Substitutions in a minibinder against CsoR

The target was CsoR, a bacterial copper-sensing transcriptional repressor. Its site was a mostly helical surface toward the C-terminus, where hydrophobic side chains lay among charged ones.

Target sequence: MGDEINENCSTCETETSGTRTAHHDEKIIKELINRLNRIEGQVRGVKGMIERHVYCDDVLNQITSAQSALDGVSKLLLEKHFKSCVKDRLSQGDDEVIDELLKTIFRMKR

Starting binder, 83 residues with two helices facing the site: GPLSKAEKEEIIENAIDGVLPIINNSLDIFEAAIDAGAEASKSAGPGEVKKIEEGLDELEQIIRKIVKKALKKLMKLIKYLNQ

In silico complex, binder last:
């Protein structure tokens, strides 16, 4: 069931015996989780504002703040993806990853 | 002499660190343009909306070319270093 997934990303997370690579990935993952925990609180805050019938402008401002925080998460994920999976596929001469990345980037913005 | 594996990886990492800002800044520029286009469309007629959408399409193609060129140069560098 997971074999076809391995073919798309089999070199994306290089298994190394060294702890150095795991340390860098763990730091980025921890930062992503910390940001997502804050965003979870922001979304919960929006829910509470709606339950209390807070003015729409104030609710929309809070939603905009949560959206901006999610954009930050997306940029960190893109950086992690670039330095791992994209780098490895470029090393293999796989120029299809370039077009895939461009599709992902512009799909996210439009 | 030939570069060590560590030296090659450092060069590649520095090149990646140079490409990432190009991608991120291009995305920020495009997002700002989309927002400006959406604002302008609020008071625009159908012909003006079409011209705004055509301008955004042109900007997307320009950004695609810039990012693609940077990524192709990175790929050529990586292939050269791994010869």

All structures and binding effects described here were computed, and would need confirming by experiment. Each trial modified the best design so far. Substituted residues belong to the binder, and the partners they touched belong to the target.

1. Lysine went in place of Arg64, which lay against target Phe106, and glutamine in place of Met75, which touched Leu90, Gly93 and Asp95. The pair was predicted to be affinity-neutral, and the starting design stayed. Lys64 still met Phe106, while Gln75 kept Leu90 and hydrogen-bonded to Asp95, suggesting that other long, flexible side chains could serve here.

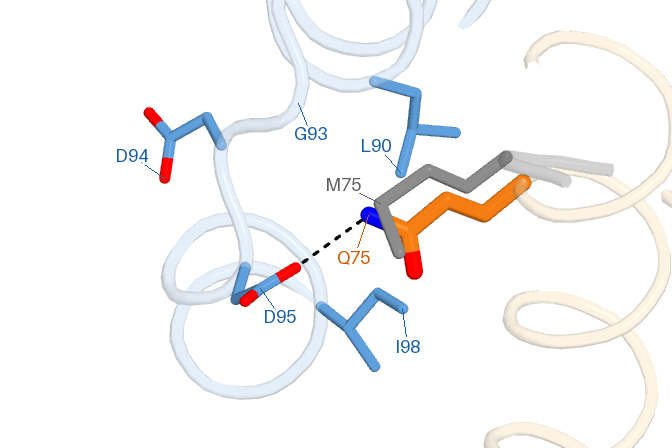
Glutamine in place of Met75 near target Leu90, Gly93 and Asp95, with the old side chain gray, the new one orange and target residues blue. Here and below, any dashes link polar atoms that lie close in one sampled model; only those that persist from model to model count as bonds in the text.

2. Tyrosine went in place of Ile12, which rested on target Lys87, and methionine in place of Leu71, which contacted Phe82 and Ile98. Compared with the starting design, the variant was predicted to reduce affinity and was dropped. It could not be placed reliably on the target, so no contacts explained the loss.

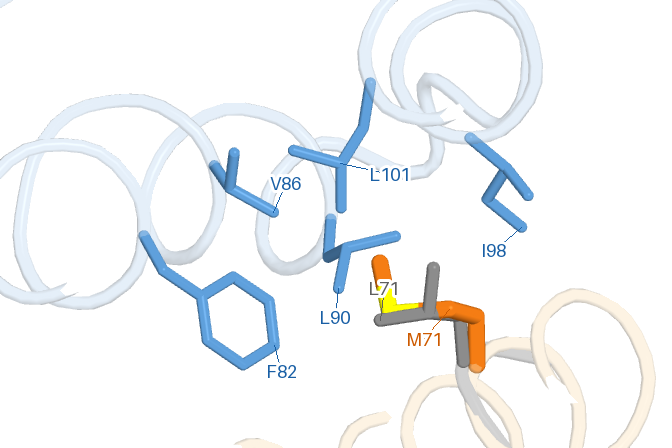
Methionine in place of Leu71, with target Phe82, Ile98 and Leu101.

3. Glycine went in place of Asn24, which grazed target Lys75 and Leu78, and valine in place of Leu71, the partner of Phe82 and Ile98. The predicted verdict was a large impairment, and neither was kept. No dependable binding geometry emerged. Valine's shorter reach or glycine's tendency to loosen a helix could have been responsible.

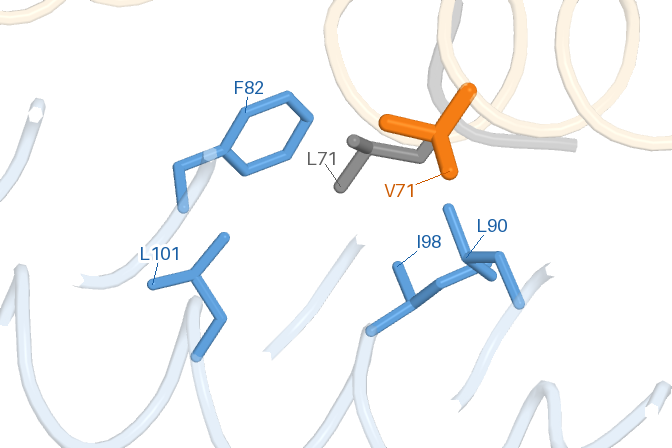
Valine in place of Leu71, with target Phe82, Leu90 and Ile98.

4. Glutamate went in place of Ile12, which touched target Lys87, and tryptophan in place of Glu13, which formed a salt bridge with Lys83. Against the starting design, this binder showed a loss of computed affinity and was set aside. Glu12 formed a salt bridge with Lys87, and Trp13 lay against Arg20, Lys83 and Lys87. These contacts did not readily explain the loss, though giving up the Lys83 bridge may have contributed.

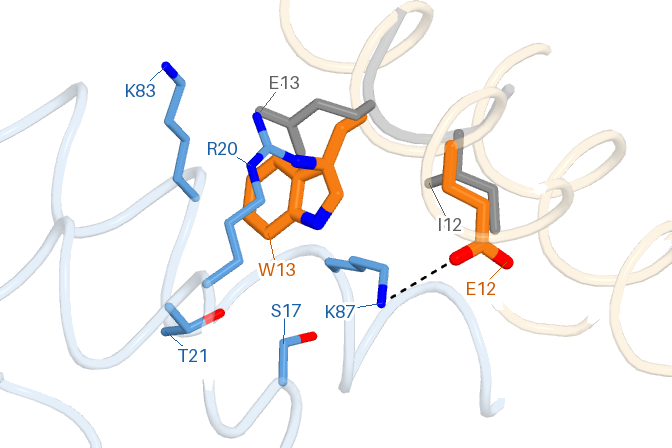
Glutamate in place of Ile12 and tryptophan in place of Glu13, with target Arg20, Lys83 and Lys87.

5. Tyrosine went in place of Glu31, which paired with target Lys109 near the like-charged Asp71, and glycine in place of Leu71, which touched Phe82 and Ile98. The modelled grip was far looser than before, and the variant was discarded. Its placement was uncertain, but every variant lacking Leu71 had behaved this way, suggesting that leucine anchored the hydrophobic patch. It was never changed alone.

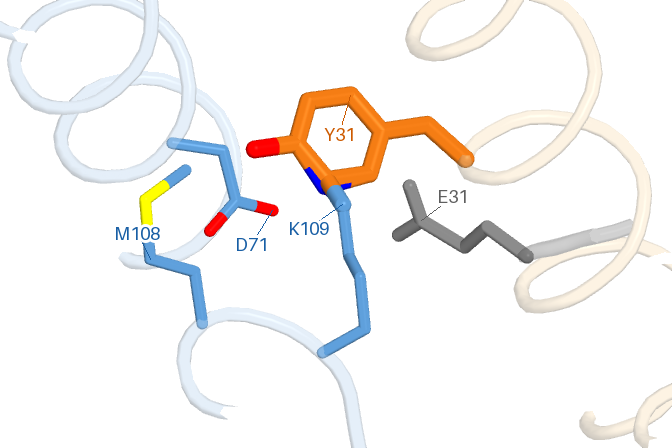
Tyrosine in place of Glu31, with target Asp71, Met108 and Lys109.

6. Asparagine went in place of Glu31, which bridged to target Lys109 near Asp71, and leucine in place of Lys79, which only brushed Gly93. The predicted outcome for binding was an improvement, and both were carried forward. Asn31 lay against Arg110 and hydrogen-bonded to its backbone, while Leu79 settled on Gly93. Binder Asp35 gained a salt bridge to Arg110, Ile23 reached Ile105, and Leu27 moved from Lys109 to Met108. Engaging the target's tail without repelling Asp71 may have helped, as may the leucine's packing; their shares could not be separated.

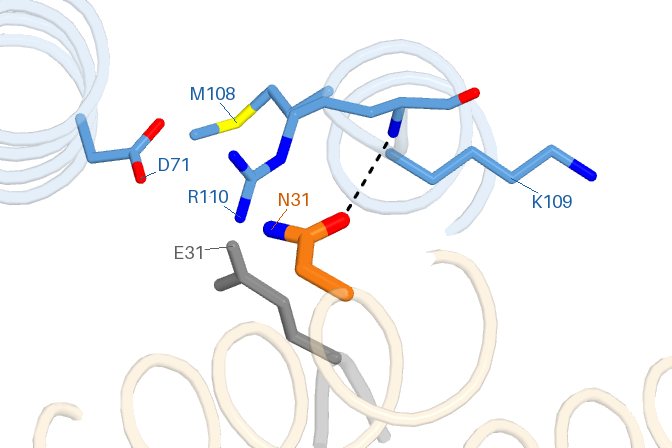
Asparagine in place of Glu31, with target Asp71, Lys109 and Arg110.

7. Methionine went in place of Phe30, which touched target Phe106 and Lys109, and leucine in place of Ile63, also against Phe106. The change was computed to be affinity-enhancing, and this became the best design so far. Met30 kept only Lys109, and Leu63 kept Phe106. Binder Leu27 and Glu60 gained packing against Lys109, although Leu27 left Ile105. The two substitutions perhaps let the helices fit more comfortably around this end of the site.

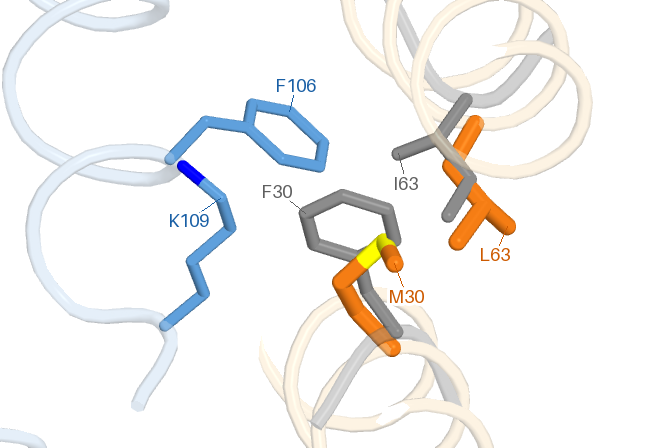
Methionine in place of Phe30 and leucine in place of Ile63, with target Phe106 and Lys109.

8. Isoleucine went in place of Leu27, which contacted target Met108 and Lys109, and asparagine in place of Gln83, a loop residue with no lasting contact. The pair was predicted to preserve affinity and was not adopted. Ile27 touched Ile105 and Met108, apparently an even exchange of packing, and Asn83 remained unengaged.

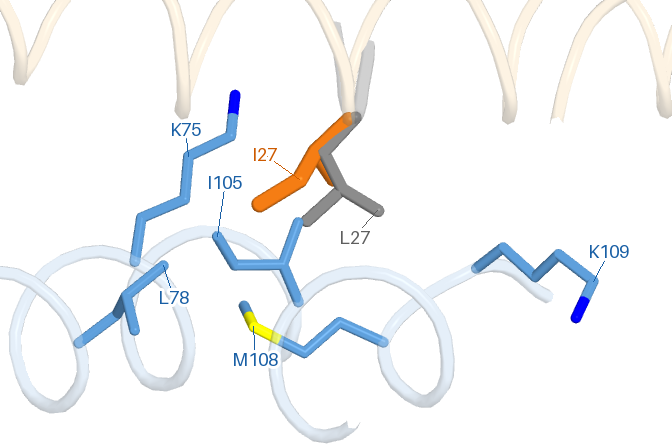
Isoleucine in place of Leu27, with target Ile105, Met108 and Lys109.

9. Glutamate went in place of Asp28, which paired with target Lys75, and tyrosine in place of Lys68, which paired with Asp99 and touched Leu102. The prediction was a probable wash, so neither was kept. Both salt bridges disappeared, but Tyr68 covered Ile98 and Leu102, and binder Lys72 gained a bridge to Asp95 and contact with Ile98. Gains may have balanced losses.

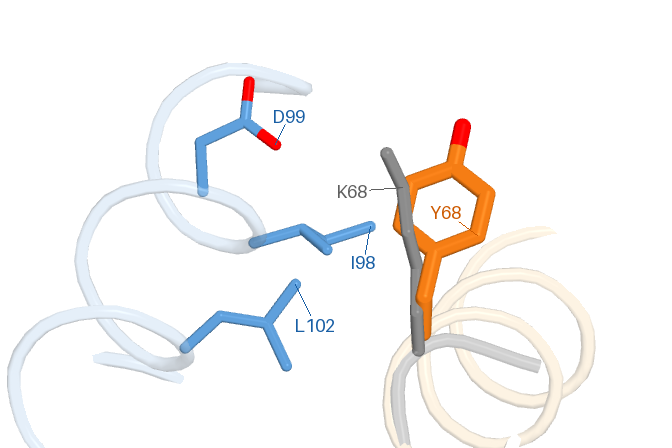
Tyrosine in place of Lys68, with target Ile98, Asp99 and Leu102.

10. Phenylalanine went in place of Arg64, which rested on target Phe106, and tyrosine in place of Leu79, which rested on Gly93. Relative to the best design so far, the binder lost predicted affinity and was dropped. Phe64 reached both Leu102 and Phe106, whereas Tyr79 held no stable contact, making the lost packing on the Gly93 loop the likelier cause.

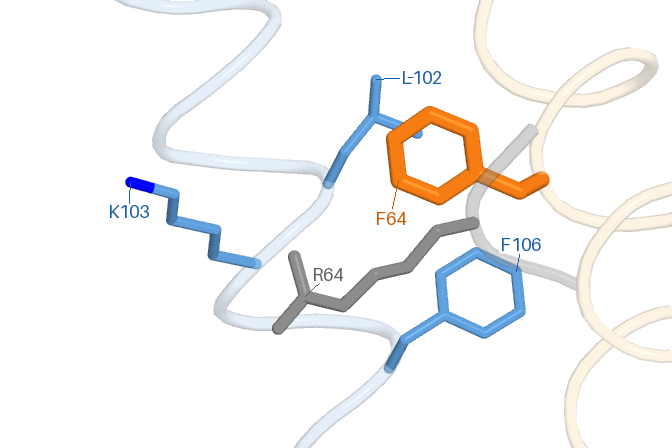
Phenylalanine in place of Arg64, with target Leu102, Lys103 and Phe106.

11. Glutamate went in place of Ile16, which touched target Phe82, Lys83 and Lys87, and valine in place of Leu20, which touched Glu79 and Phe82. The modelled grip was no tighter or looser, and the variant was not retained. Both positions kept their partners, though binder Glu13 lost its bridge to Lys87 and Asp17 approached the like-charged Glu79. The neighboring lysines may have made an acid tolerable at position 16.

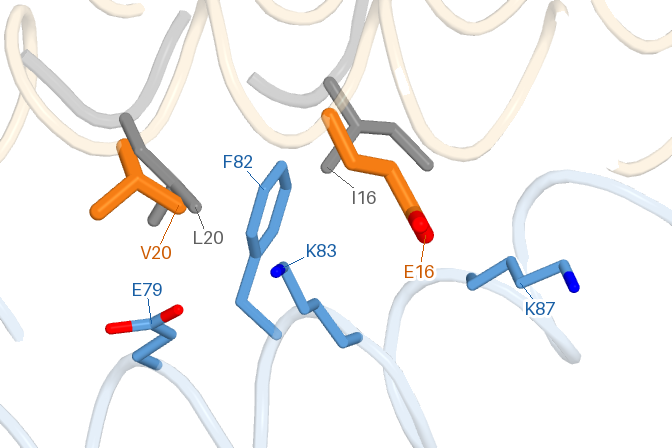
Glutamate in place of Ile16 and valine in place of Leu20, with target Glu79, Phe82, Lys83 and Lys87.

12. Tyrosine went in place of both Leu74, which contacted target Phe82 and Leu90, and Asn82, which skimmed Ser91. The expected outcome for binding was a decline, and both were left behind. Tyr74 kept the leucine's partners and Tyr82 found no steady one, while binder Ile23 lost Phe82 and Leu79 lost Gly93. The larger ring at position 74 may have displaced nearby packing.

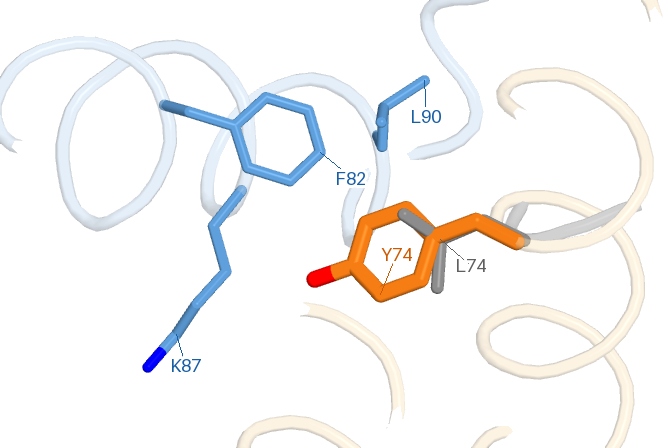
Tyrosine in place of Leu74, with target Phe82, Lys87 and Leu90.

13. Phenylalanine went in place of Asp28, which bridged to target Lys75, and tyrosine in place of Asn31, which hydrogen-bonded to the Arg110 backbone. The change was predicted to be strongly affinity-reducing and was rejected. Phe28 made no lasting contact. Tyr31 lay on Lys109, which binder Leu27 and Met30 no longer touched, and positions 31 and 35 both lost Arg110. Since losing the Lys75 bridge had been tolerated in trial 9, disruption around the target's tail seemed the likelier cause.

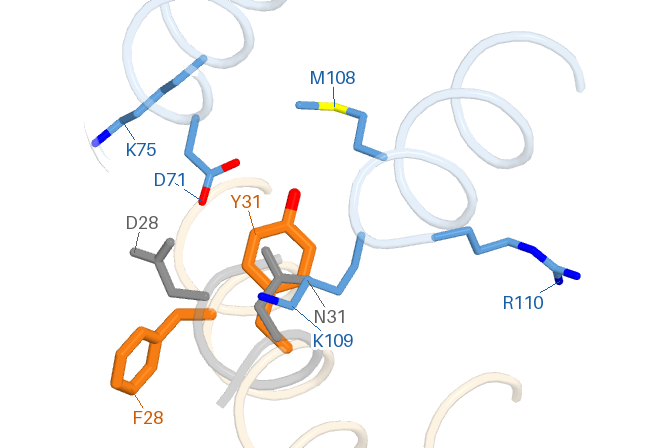
Phenylalanine in place of Asp28 and tyrosine in place of Asn31, with target Lys75, Lys109 and Arg110.

14. Histidine went in place of Asp35, which paired with target Arg110, and tryptophan in place of Arg64, which touched Phe106. Affinity was predicted to hold level, and the best design so far stood. His35 had no steady partner, binder Asn31 shifted its packing from Arg110 to Lys109, and Trp64 spread over Leu102, Lys103 and Phe106. Either the broader packing offset the lost bridge or neither mattered much.

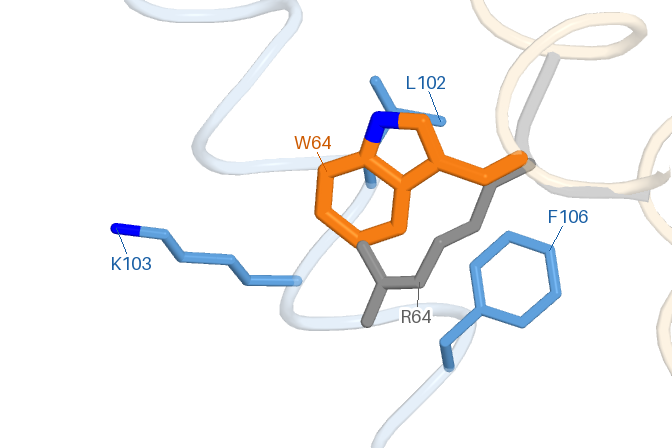
Tryptophan in place of Arg64, with target Leu102, Lys103 and Phe106.

15. Glutamate went in place of Asp35, the salt-bridge partner of target Arg110, and tyrosine in place of Lys72, which scarcely reached Ile98. The computed result was a probable wash, and neither was adopted. Glu35 lost the bridge, while Tyr72 hydrogen-bonded to Asp95 and lay against it and Ile98. The bridge again appeared dispensable, at least when contacts were added elsewhere.

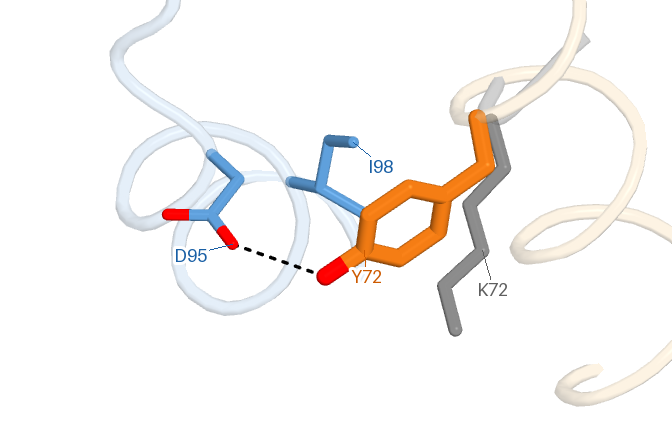
Tyrosine in place of Lys72, with target Asp95 and Ile98.

16. Alanine went in place of Val19, which touched target Phe82, and lysine in place of Leu20, which touched Glu79 and Phe82. Compared with the best design so far, this binder showed a predicted loss of affinity and was not kept. Both residues still met Phe82, and Lys20 formed a salt bridge with Glu79 but sat near the like-charged Lys83. Thinner hydrophobic cover on Phe82, or that repulsion, may have outweighed the bridge.

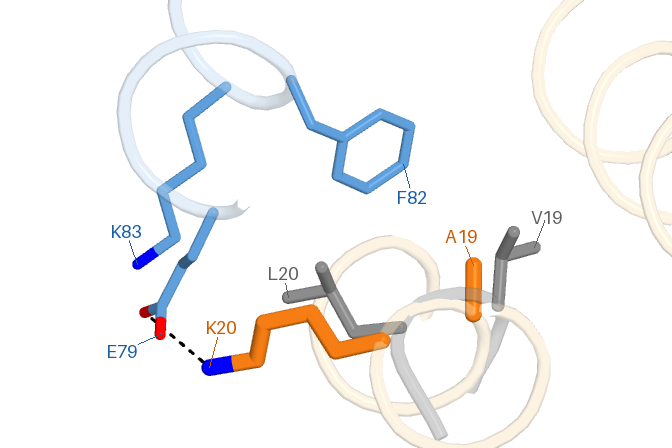
Alanine in place of Val19 and lysine in place of Leu20, with target Glu79, Phe82 and Lys83.

The best design overall came from trial 7. It carried Met30, Asn31, Leu63 and Leu79, and its predicted binding ranked far above that of the start.

Final sequence: GPLSKAEKEEIIENAIDGVLPIINNSLDIMNAAIDAGAEASKSAGPGEVKKIEEGLDELEQILRKIVKKALKKLMKLILYLNQ

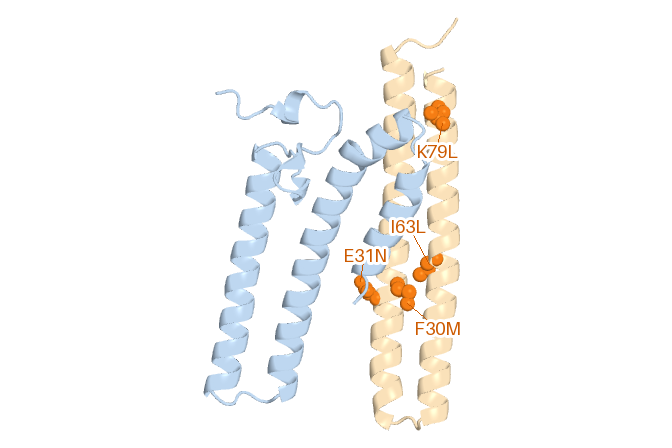
The final complex, with the target pale blue, the binder pale orange and side chains that differ from the start as orange spheres.

The predictions favored an aliphatic binder face over the target's hydrophobic residues: Val19, Leu20, Ile23, Leu71 and Leu74 around Phe82, and Leu63 and Val67 at Phe106. At the ends of the site they favored leucine at binder position 79 against Gly93, flexible methionine at 30 against Lys109, and a small neutral hydrogen-bonding residue at 31 for the Arg110 backbone. Binder acids at 9, 13 and 17 complemented target Lys83 and Lys87, while positions 35, 64, 68, 72 and 75 accepted other side chains without predicted gain.

The predictions disfavored replacing Leu71, putting tyrosine at 31, 74 or 79, combining Glu12 with Trp13, and combining Ala19 with Lys20. Because substitutions always came in pairs, each preference at a single position remained an inference.